# Mutations in a minibinder against transcription elongation factor GreAB

The target was the bacterial transcription elongation factor GreAB.

Target sequence: MDNKIFITEKDYLRLTNLLKNLEVEPDILENLEIEIERASILSDDEVPAGLVTMNSTVEYEDLSSGKVTTITIIYPGNETSAGKNISILAPLGSALLGLREGQEINWKFPSGETRRLRVLNVKYQPEANGDWRL

Starting binder sequence: SRIAREFRAILARLKAAKTNEERFAIFLEFAAYAAGNALRKVKDALTEFSRENPDGDEGTYLVVQNMLAAIYYLIILALRNGIDPDAQ

Structure prediction before any mutation:
Amino acid sequence: MDNKIFITEKDYLRLTNLLKNLEVEPDILENLEIEIERASILSDDEVPAGLVTMNSTVEYEDLSSGKVTTITIIYPGNETSAGKNISILAPLGSALLGLREGQEINWKFPSGETRRLRVLNVKYQPEANGDWRL
Amino acid sequence: SRIAREFRAILARLKAAKTNEERFAIFLEFAAYAAGNALRKVKDALTEFSRENPDGDEGTYLVVQNMLAAIYYLIILALRNGIDPDAQ
Repeated sequence: MDNKIFITEKDYLRLTNLLKNLEVEPDILENLEIEIERASILSDDEVPAGLVTMNSTVEYEDLSSGKVTTITIIYPGNETSAGKNISILAPLGSALLGLREGQEINWKFPSGETRRLRVLNVKYQPEANGDWRL
Repeated sequence: SRIAREFRAILARLKAAKTNEERFAIFLEFAAYAAGNALRKVKDALTEFSRENPDGDEGTYLVVQNMLAAIYYLIILALRNGIDPDAQ
């Protein structure tokens, strides 16, 4: 099955601006840069409702434990006390961005343990709700 | 190290936290601490701590990942502003 990821043009521009001119920490952010570089970029009218985009609220399952978690993927500095959120700069956030409902990936914990994650449901996607400014 | 002791105290508070409000307050306290220290040293200490203390508690685990992300962002901001991320 393909491991393609898709990123909206809006998110691509914001993420590349966030990461521009960063040479000093390649190991930390290199995976995010690689994911962005390999992503297919979608125009506004191509964004499917089940795509995980920035500011989306995503329900995912850890297939090794069966644990289901709901989180919102955010840009750094937007952390709040409302609900569970994860920064795009965190390994989990970068792993989920650009996946579609039903898609699975292997995600490697900082401990070195690898887990299989599955996107169950994109419960809120700004683009699908007309919230393009998010 | 001093940084490692601070992280053990912060983690203990995260494990005791019961609400997202408590976890967010602890996250903010961490961000302030990191901003006042050598950022790469704080990053290395948190990375090592996370490796040695895998966590099944979802709330703690997510906050620790956001703490790491906050350090990365502080390093990004320091570099953009010509500030040495290794300076205290």

All structures and binding outcomes described here were predicted by computation, not measured.

## Step 1: alanine 69 to glutamate, isoleucine 75 to glycine

These two binder mutations were predicted to impair binding severely. Ala69 had rested against the target's Leu89 and Ala90, and Ile75 had grazed its Glu25; the variant could not be placed reliably. A carboxylate probably suited that close, nonpolar site poorly, although glycine may also have destabilized the binder's fourth helix.

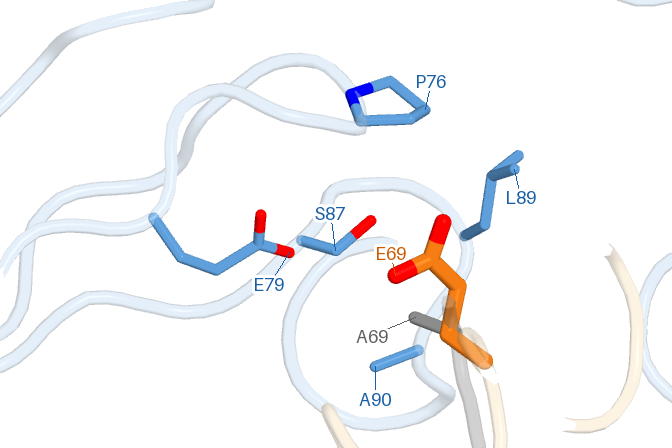
Binder alanine 69 (gray) to glutamate (orange), with target Ser87, Leu89 and Ala90 (blue). Only one of the repeated predictions is pictured each time, with dashes for its possible hydrogen bonds; the description keeps to bonds found in a majority of the models.

## Step 2: phenylalanine 24 to tyrosine, asparagine 66 to phenylalanine

The variant ranked far worse than the starting design, which remained the incumbent. Binder Asn66 had hydrogen-bonded to the backbone of target Asn85 and Ser87, while Phe24 lay against the target loop from Glu79 to Ser81. No convincing complex emerged. A phenyl ring cannot replace an amide's hydrogen bonds, which offers one plausible explanation.

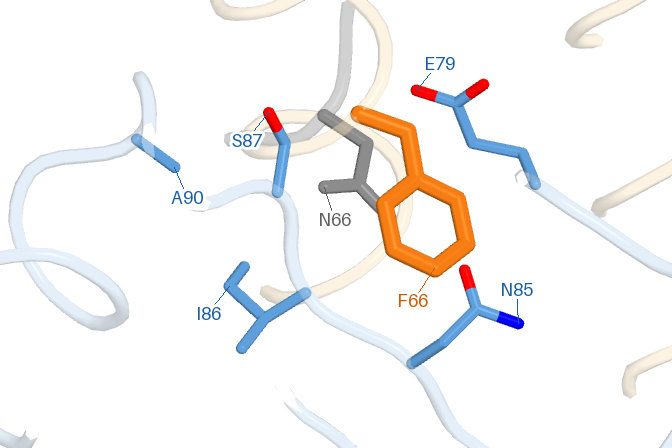
Binder asparagine 66 to phenylalanine, overlaid on the earlier pose, with target Asn85, Ile86 and Ser87.

## Step 3: aspartate 57 to serine, alanine 69 to glycine

This pair was predicted to improve binding, and both mutations were carried forward. Binder Ser57 brushed target Lys67, whereas aspartate had lacked a steady partner. Gly69 touched target Ser87, Leu89 and Ala90 only lightly, but binder Thr47, Leu62 and Gln65 gained packing on target Pro110, Ile86 and Leu92, respectively. Some contacts, including those with target Trp107 and Phe109, were lost. Removing the methyl group may have let the fourth helix settle differently.

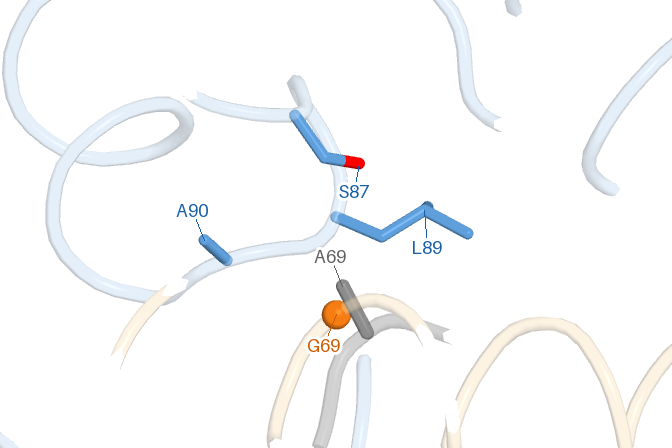
Binder alanine 69 to glycine, with target Ser87, Leu89 and Ala90.

## Step 4: glutamate 21 to aspartate, phenylalanine 24 to tryptophan, asparagine 66 to leucine

The combination scored far below the new incumbent and had no dependable pose. Binder Glu21 had only skimmed target Ser81, so the other mutations were likelier causes. Leucine resembles asparagine in size but cannot hydrogen-bond through its side chain, and tryptophan may have crowded the target loop.

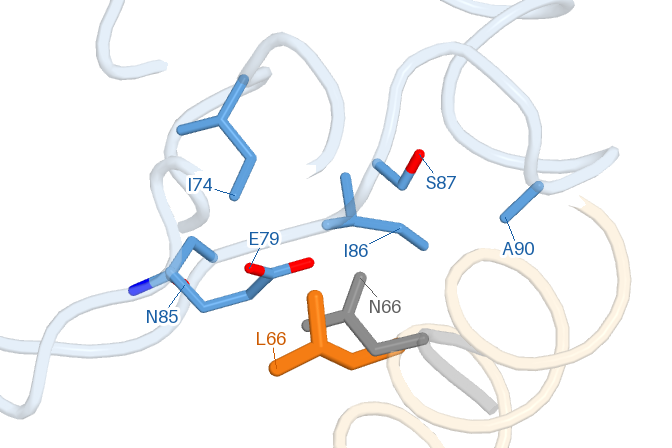
Binder asparagine 66 to leucine, with target Asn85, Ile86 and Ser87.

## Step 5: phenylalanine 24 to threonine, tyrosine 73 to arginine

The modelled interaction became much weaker. Binder Thr24 formed hydrogen bonds with target Ser81 but gave up the ring's packing along the loop. Arg73 retained the tyrosine's contacts with target Pro76 and Leu89 while losing Leu18, and the salt bridge from binder Glu58 to target Lys84 disappeared. New polar contacts apparently did not compensate for lost aromatic packing and a charge placed among nonpolar residues.

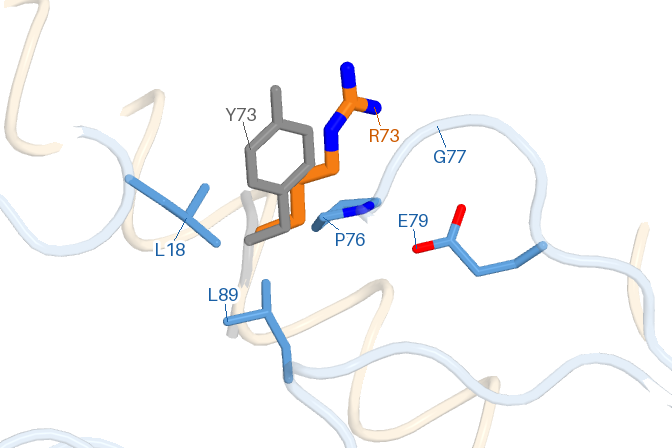
Binder tyrosine 73 to arginine, with target Leu18, Pro76 and Leu89.

## Step 6: phenylalanine 27 to leucine, threonine 47 to serine, arginine 80 to leucine

Predicted binding fell sharply, leaving the variant's placement uncertain. In the incumbent, Phe27 had packed against target Glu79 and Thr47 against target Pro110, while Arg80 hydrogen-bonded to the backbone of target Asn17 and Leu18. All three side chains became smaller, and their effects could not be separated.

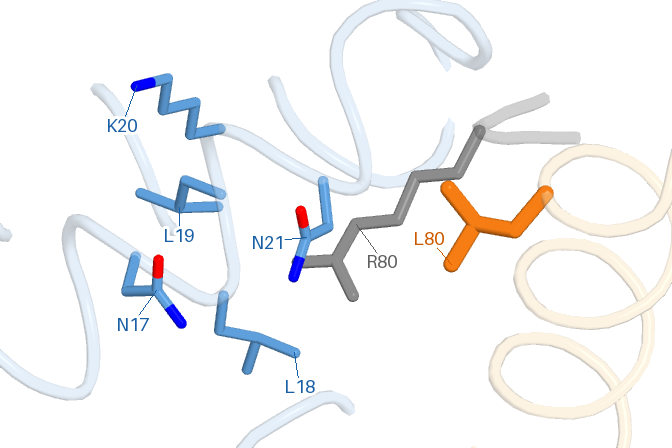
Binder arginine 80 to leucine, with target Asn17, Leu18 and Asn21.

## Step 7: glycine 56 to leucine, leucine 68 to tyrosine, leucine 79 to histidine

This variant was predicted to bind more tightly and became the incumbent. Binder Tyr68 kept the leucine's contact with target Pro91 and also reached Pro110. His79 shifted from target Glu25 to Leu22 and Val24, and Leu56 made a glancing contact with target Lys67 that glycine had lacked. Elsewhere, binder Asn20 gained a hydrogen bond to the backbone of target Ala82, while Thr47 left target Pro110. Aromatic rings pack well against proline, making Tyr68 a plausible contributor, though it was not tested alone.

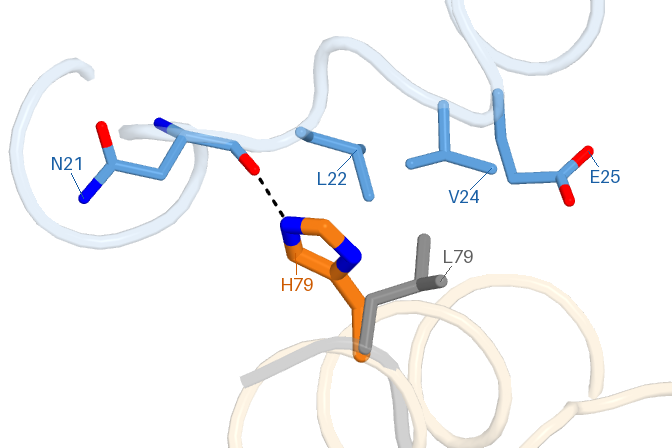
Binder leucine 79 to histidine, with target Leu22, Val24 and Glu25.

## Step 8: glutamate 58 to asparagine, asparagine 66 to glutamine, arginine 80 to methionine

The ranking hardly moved, and the incumbent stayed. Binder Asn58 traded a salt bridge with target Lys84 for a hydrogen bond to Thr69. Met80 lost the arginine's hydrogen bonds and merely grazed target Asn21. Gln66 still bonded to the target backbone, now at Ser81, Gly83 and Asn85, suggesting that an amide mattered more here than its exact length.

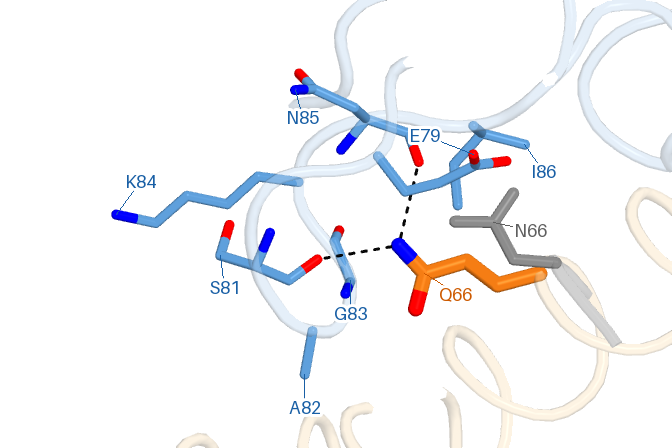
Binder asparagine 66 to glutamine, with target Ser81, Gly83 and Asn85.

## Step 9: asparagine 20 to tyrosine, glycine 69 to valine

Together these mutations ranked far worse, and no reliable complex was obtained. Tyrosine removed the binder amide that had bonded to target Ala82, while valine added branched bulk facing target Ser87, Leu89 and Ala90. Crowding at position 69 would fit the earlier glutamate, alanine and glycine variants, although Tyr20 may have shared responsibility.

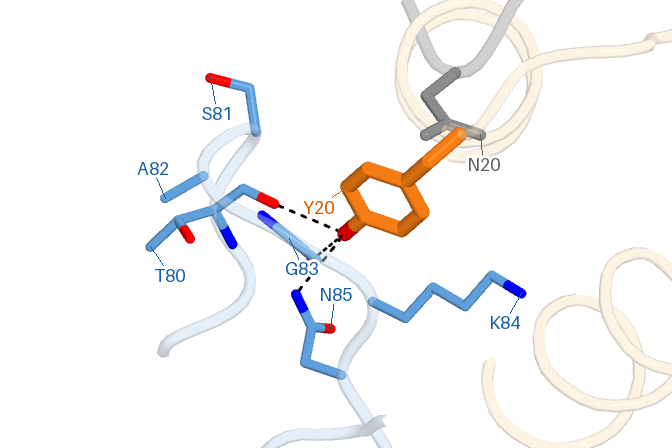
Binder asparagine 20 to tyrosine, with target Ser81, Ala82 and Gly83.

## Step 10: asparagine 20 to serine, leucine 62 to asparagine, tyrosine 73 to isoleucine

The resulting design was predicted to bind much more weakly. Binder Ser20 lost the hydrogen bond to target Ala82. Asn62 bonded to the backbone of target Gly83 and stayed against Ile86 but left Ile71. Ile73, like arginine before it, kept target Pro76 and Leu89 while missing Leu18. Reduced coverage of hydrophobic surface probably contributed.

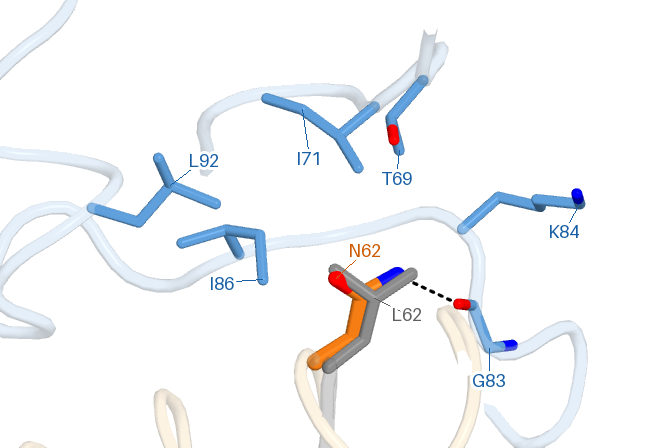
Binder leucine 62 to asparagine, with target Ile71, Gly83 and Ile86.

## Step 11: serine 57 to aspartate, histidine 79 to leucine

These reversions scored about level with the incumbent and were not kept. Neither residue at binder position 57 had a steady partner, and Leu79 only brushed target Asn21 and Leu22, where histidine had packed against Leu22 and Val24. By inference, the earlier gains owed more to Gly69 and to Tyr68 or Leu56.

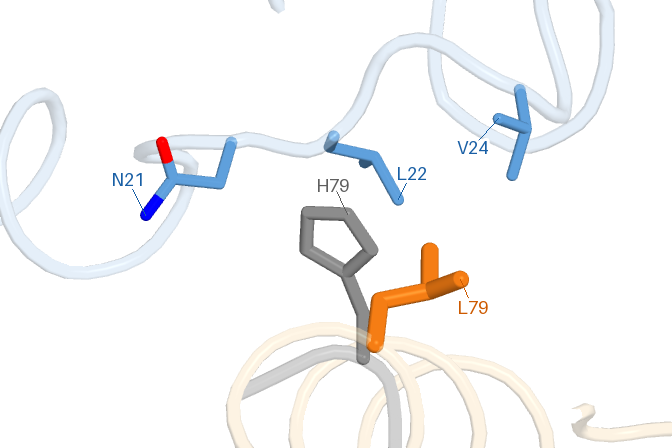
Binder histidine 79 to leucine, with target Asn21, Leu22 and Val24.

## Step 12: lysine 43 to histidine, histidine 79 to alanine

Predicted binding was essentially unchanged, so the incumbent stood. Binder position 43 exchanged a faint contact with target Ile28 for one with Pro110, and Ala79 scarcely reached target Leu22. The salt bridge between binder Arg40 and target Glu25 also lapsed, while binder Ile75 moved to target Pro26. This part of the interface appeared forgiving.

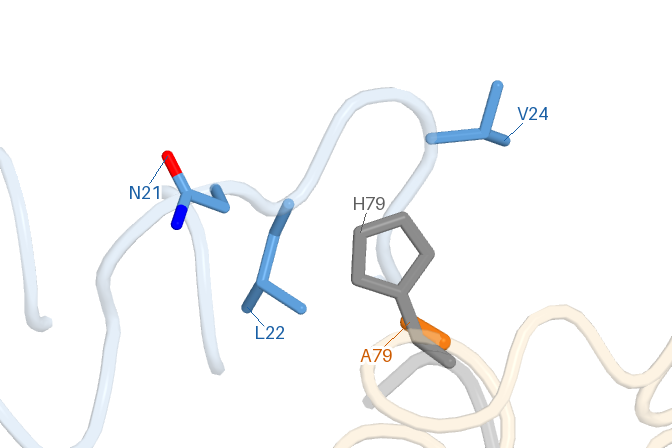
Binder histidine 79 to alanine, with target Asn21, Leu22 and Val24.

## Step 13: arginine 40 to tyrosine, isoleucine 75 to tyrosine

The double mutant ranked alongside the incumbent without replacing it. Binder Tyr40 gave up the salt bridge to target Glu25 and found no lasting substitute, while position 75 moved its packing from target Glu25 to Val24. The salt bridge again seemed dispensable, as ion pairs often are when water competes for both partners.

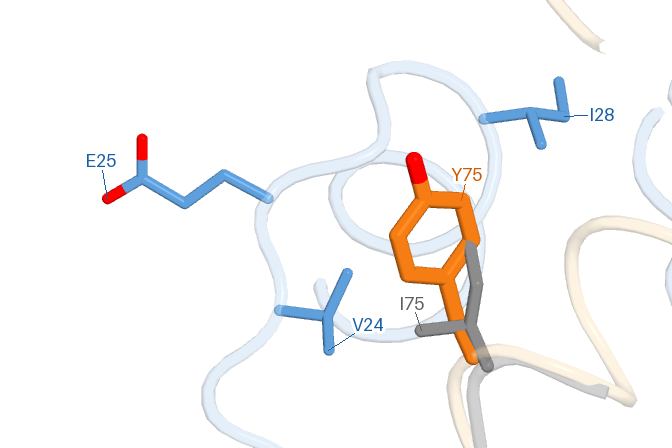
Binder isoleucine 75 to tyrosine, with target Val24, Glu25 and Ile28.

## Step 14: asparagine 20 to glutamate, leucine 62 to phenylalanine, glutamine 65 to arginine

These mutations were predicted to impair binding greatly, and no trustworthy pose remained. Binder Leu62 had fitted against target Ile71 and Ile86, and Gln65 against target Pro91 and Leu92, with a hydrogen bond to the latter's backbone. Larger side chains may have overfilled this region, and Glu20 may have forfeited the bond to target Ala82.

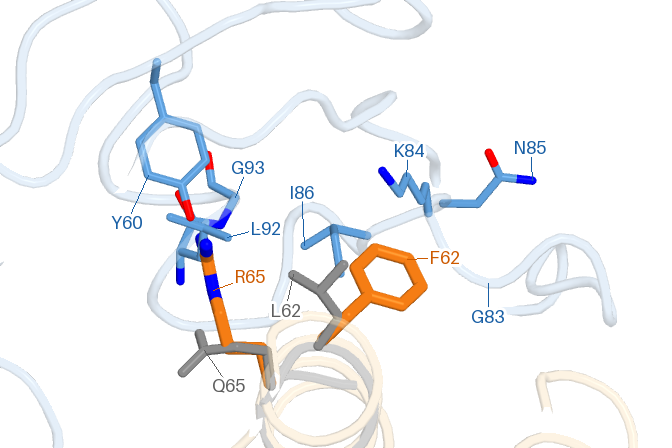
Binder glutamine 65 to arginine and leucine 62 to phenylalanine, overlaid on the earlier pose, with target Ile86 and Leu92.

## Step 15: phenylalanine 27 to leucine, tyrosine 73 to tryptophan, isoleucine 76 to arginine

The variant scored far below the incumbent and could not be positioned with confidence. Binder Ile76 had sat among target Leu22, Leu29 and Leu89, presumably a poor environment for a charged group. The larger ring at position 73 and the loss of Phe27 beside target Glu79 were other possible causes.

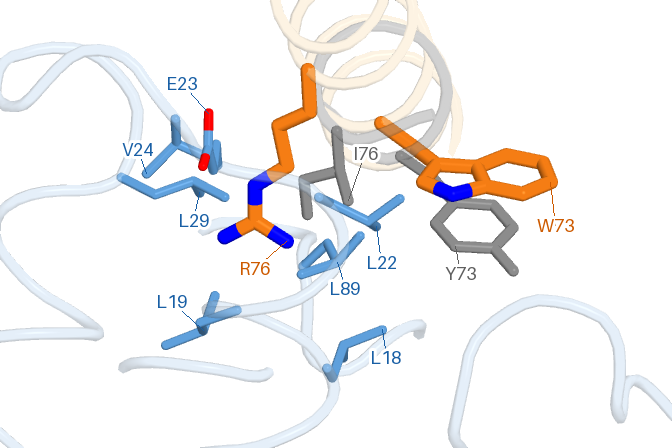
Binder isoleucine 76 to arginine and tyrosine 73 to tryptophan, with target Leu18, Leu22, Leu29 and Leu89.

## Step 16: phenylalanine 27 to isoleucine, glutamine 65 to threonine, tyrosine 68 to alanine

Here the modelled interaction grew far weaker, with no well-defined complex. Threonine was probably too short for the glutamine's hydrogen bond to target Leu92, and alanine too small to span target Pro91 and Pro110. As in the other variants at binder position 27, the cost of removing that ring could not be isolated.

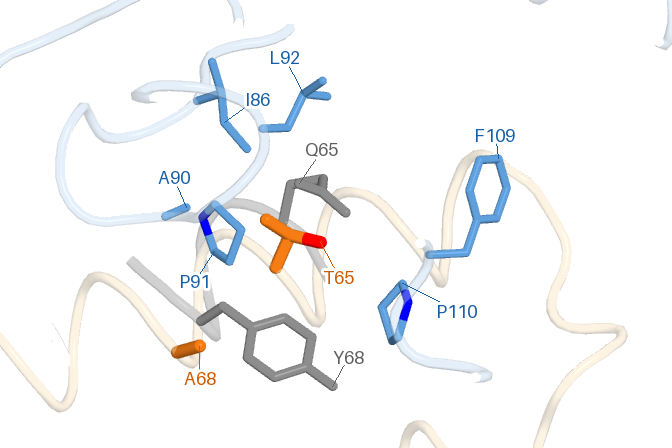
Binder glutamine 65 to threonine and tyrosine 68 to alanine, with target Pro91, Leu92 and Pro110.

## Step 17: phenylalanine 24 to leucine, isoleucine 75 to arginine

This pair ranked far worse. Binder Leu24 held target Ser81 but lost Glu79 and Thr80, and binder Asn20 parted from target Ala82. Arg75 replaced the isoleucine's packing on target Glu25 with a salt bridge, as Arg40 lost its own, and binder Lys43 paired with target Asp27. The new ion pairs apparently could not offset a looser hold on the target loop.

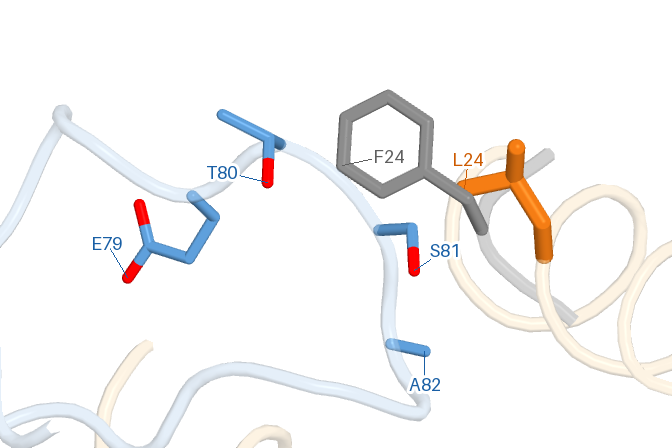
Binder phenylalanine 24 to leucine, with target Glu79, Thr80, Ser81 and Ala82.

## Step 18: glutamine 65 to methionine, asparagine 66 to tyrosine, histidine 79 to leucine

Much weaker binding was predicted, without a credible pose. Leucine had already been tolerated at binder position 79, which pointed to the other two mutations. These removed the amides that had bonded to the target backbone at Leu92, Asn85 and Ser87.

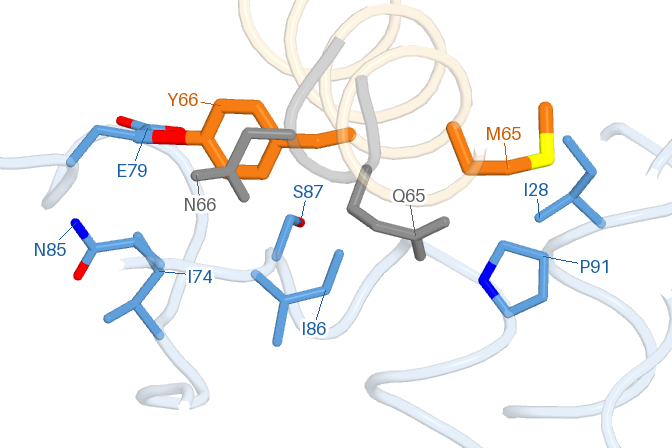
Binder asparagine 66 to tyrosine and glutamine 65 to methionine, with target Asn85, Ile86, Ser87 and Pro91.

## The design and its interface

The best design was the incumbent from step 7, which ranked far better than the start and had a confidently predicted interface. It carried Ser57 and Gly69 from step 3, together with Leu56, Tyr68 and His79.

Final binder sequence: SRIAREFRAILARLKAAKTNEERFAIFLEFAAYAAGNALRKVKDALTEFSRENPDLSEGTYLVVQNMYGAIYYLIILAHRNGIDPDAQ

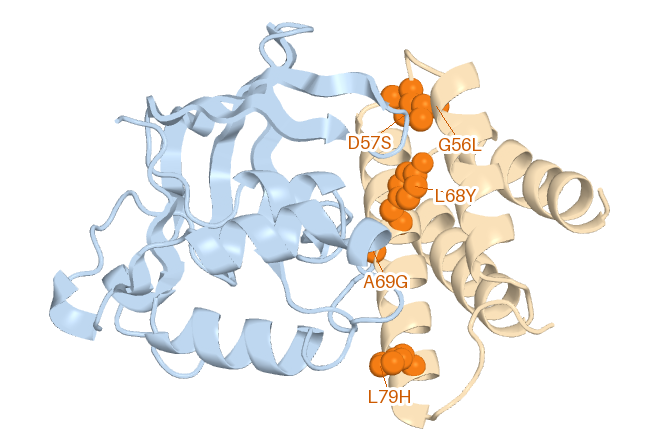
The final complex, with the target pale blue, the binder pale orange and side chains that differ from the start as orange spheres.

Because mutations came in groups, preferences at single positions remained inferences. The predictions favored a fourth helix that hydrogen-bonded to the target backbone through glutamine at binder position 65 and asparagine or glutamine at 66, with a very small residue at 69, preferably glycine. Hydrophobic packing surrounded this centre: Leu62 on the target's isoleucines, Tyr68 on its prolines, and Tyr73, Ile76 and the unvaried Tyr72 on its leucine-rich surface. On the binder's second helix, the favored designs kept Asn20, Phe24 and Phe27 against the target loop from Glu79 to Ala82.

Binder positions 40, 43, 57, 58 and 79 tolerated the substitutions made in the neutral variants, as did 75 with tyrosine and 80 with methionine. The predictions disfavored bulk at 69, loss of the amides at 65 and 66, arginine at 73 or 76, and trading aromatic packing on the target loop for extra polar contacts.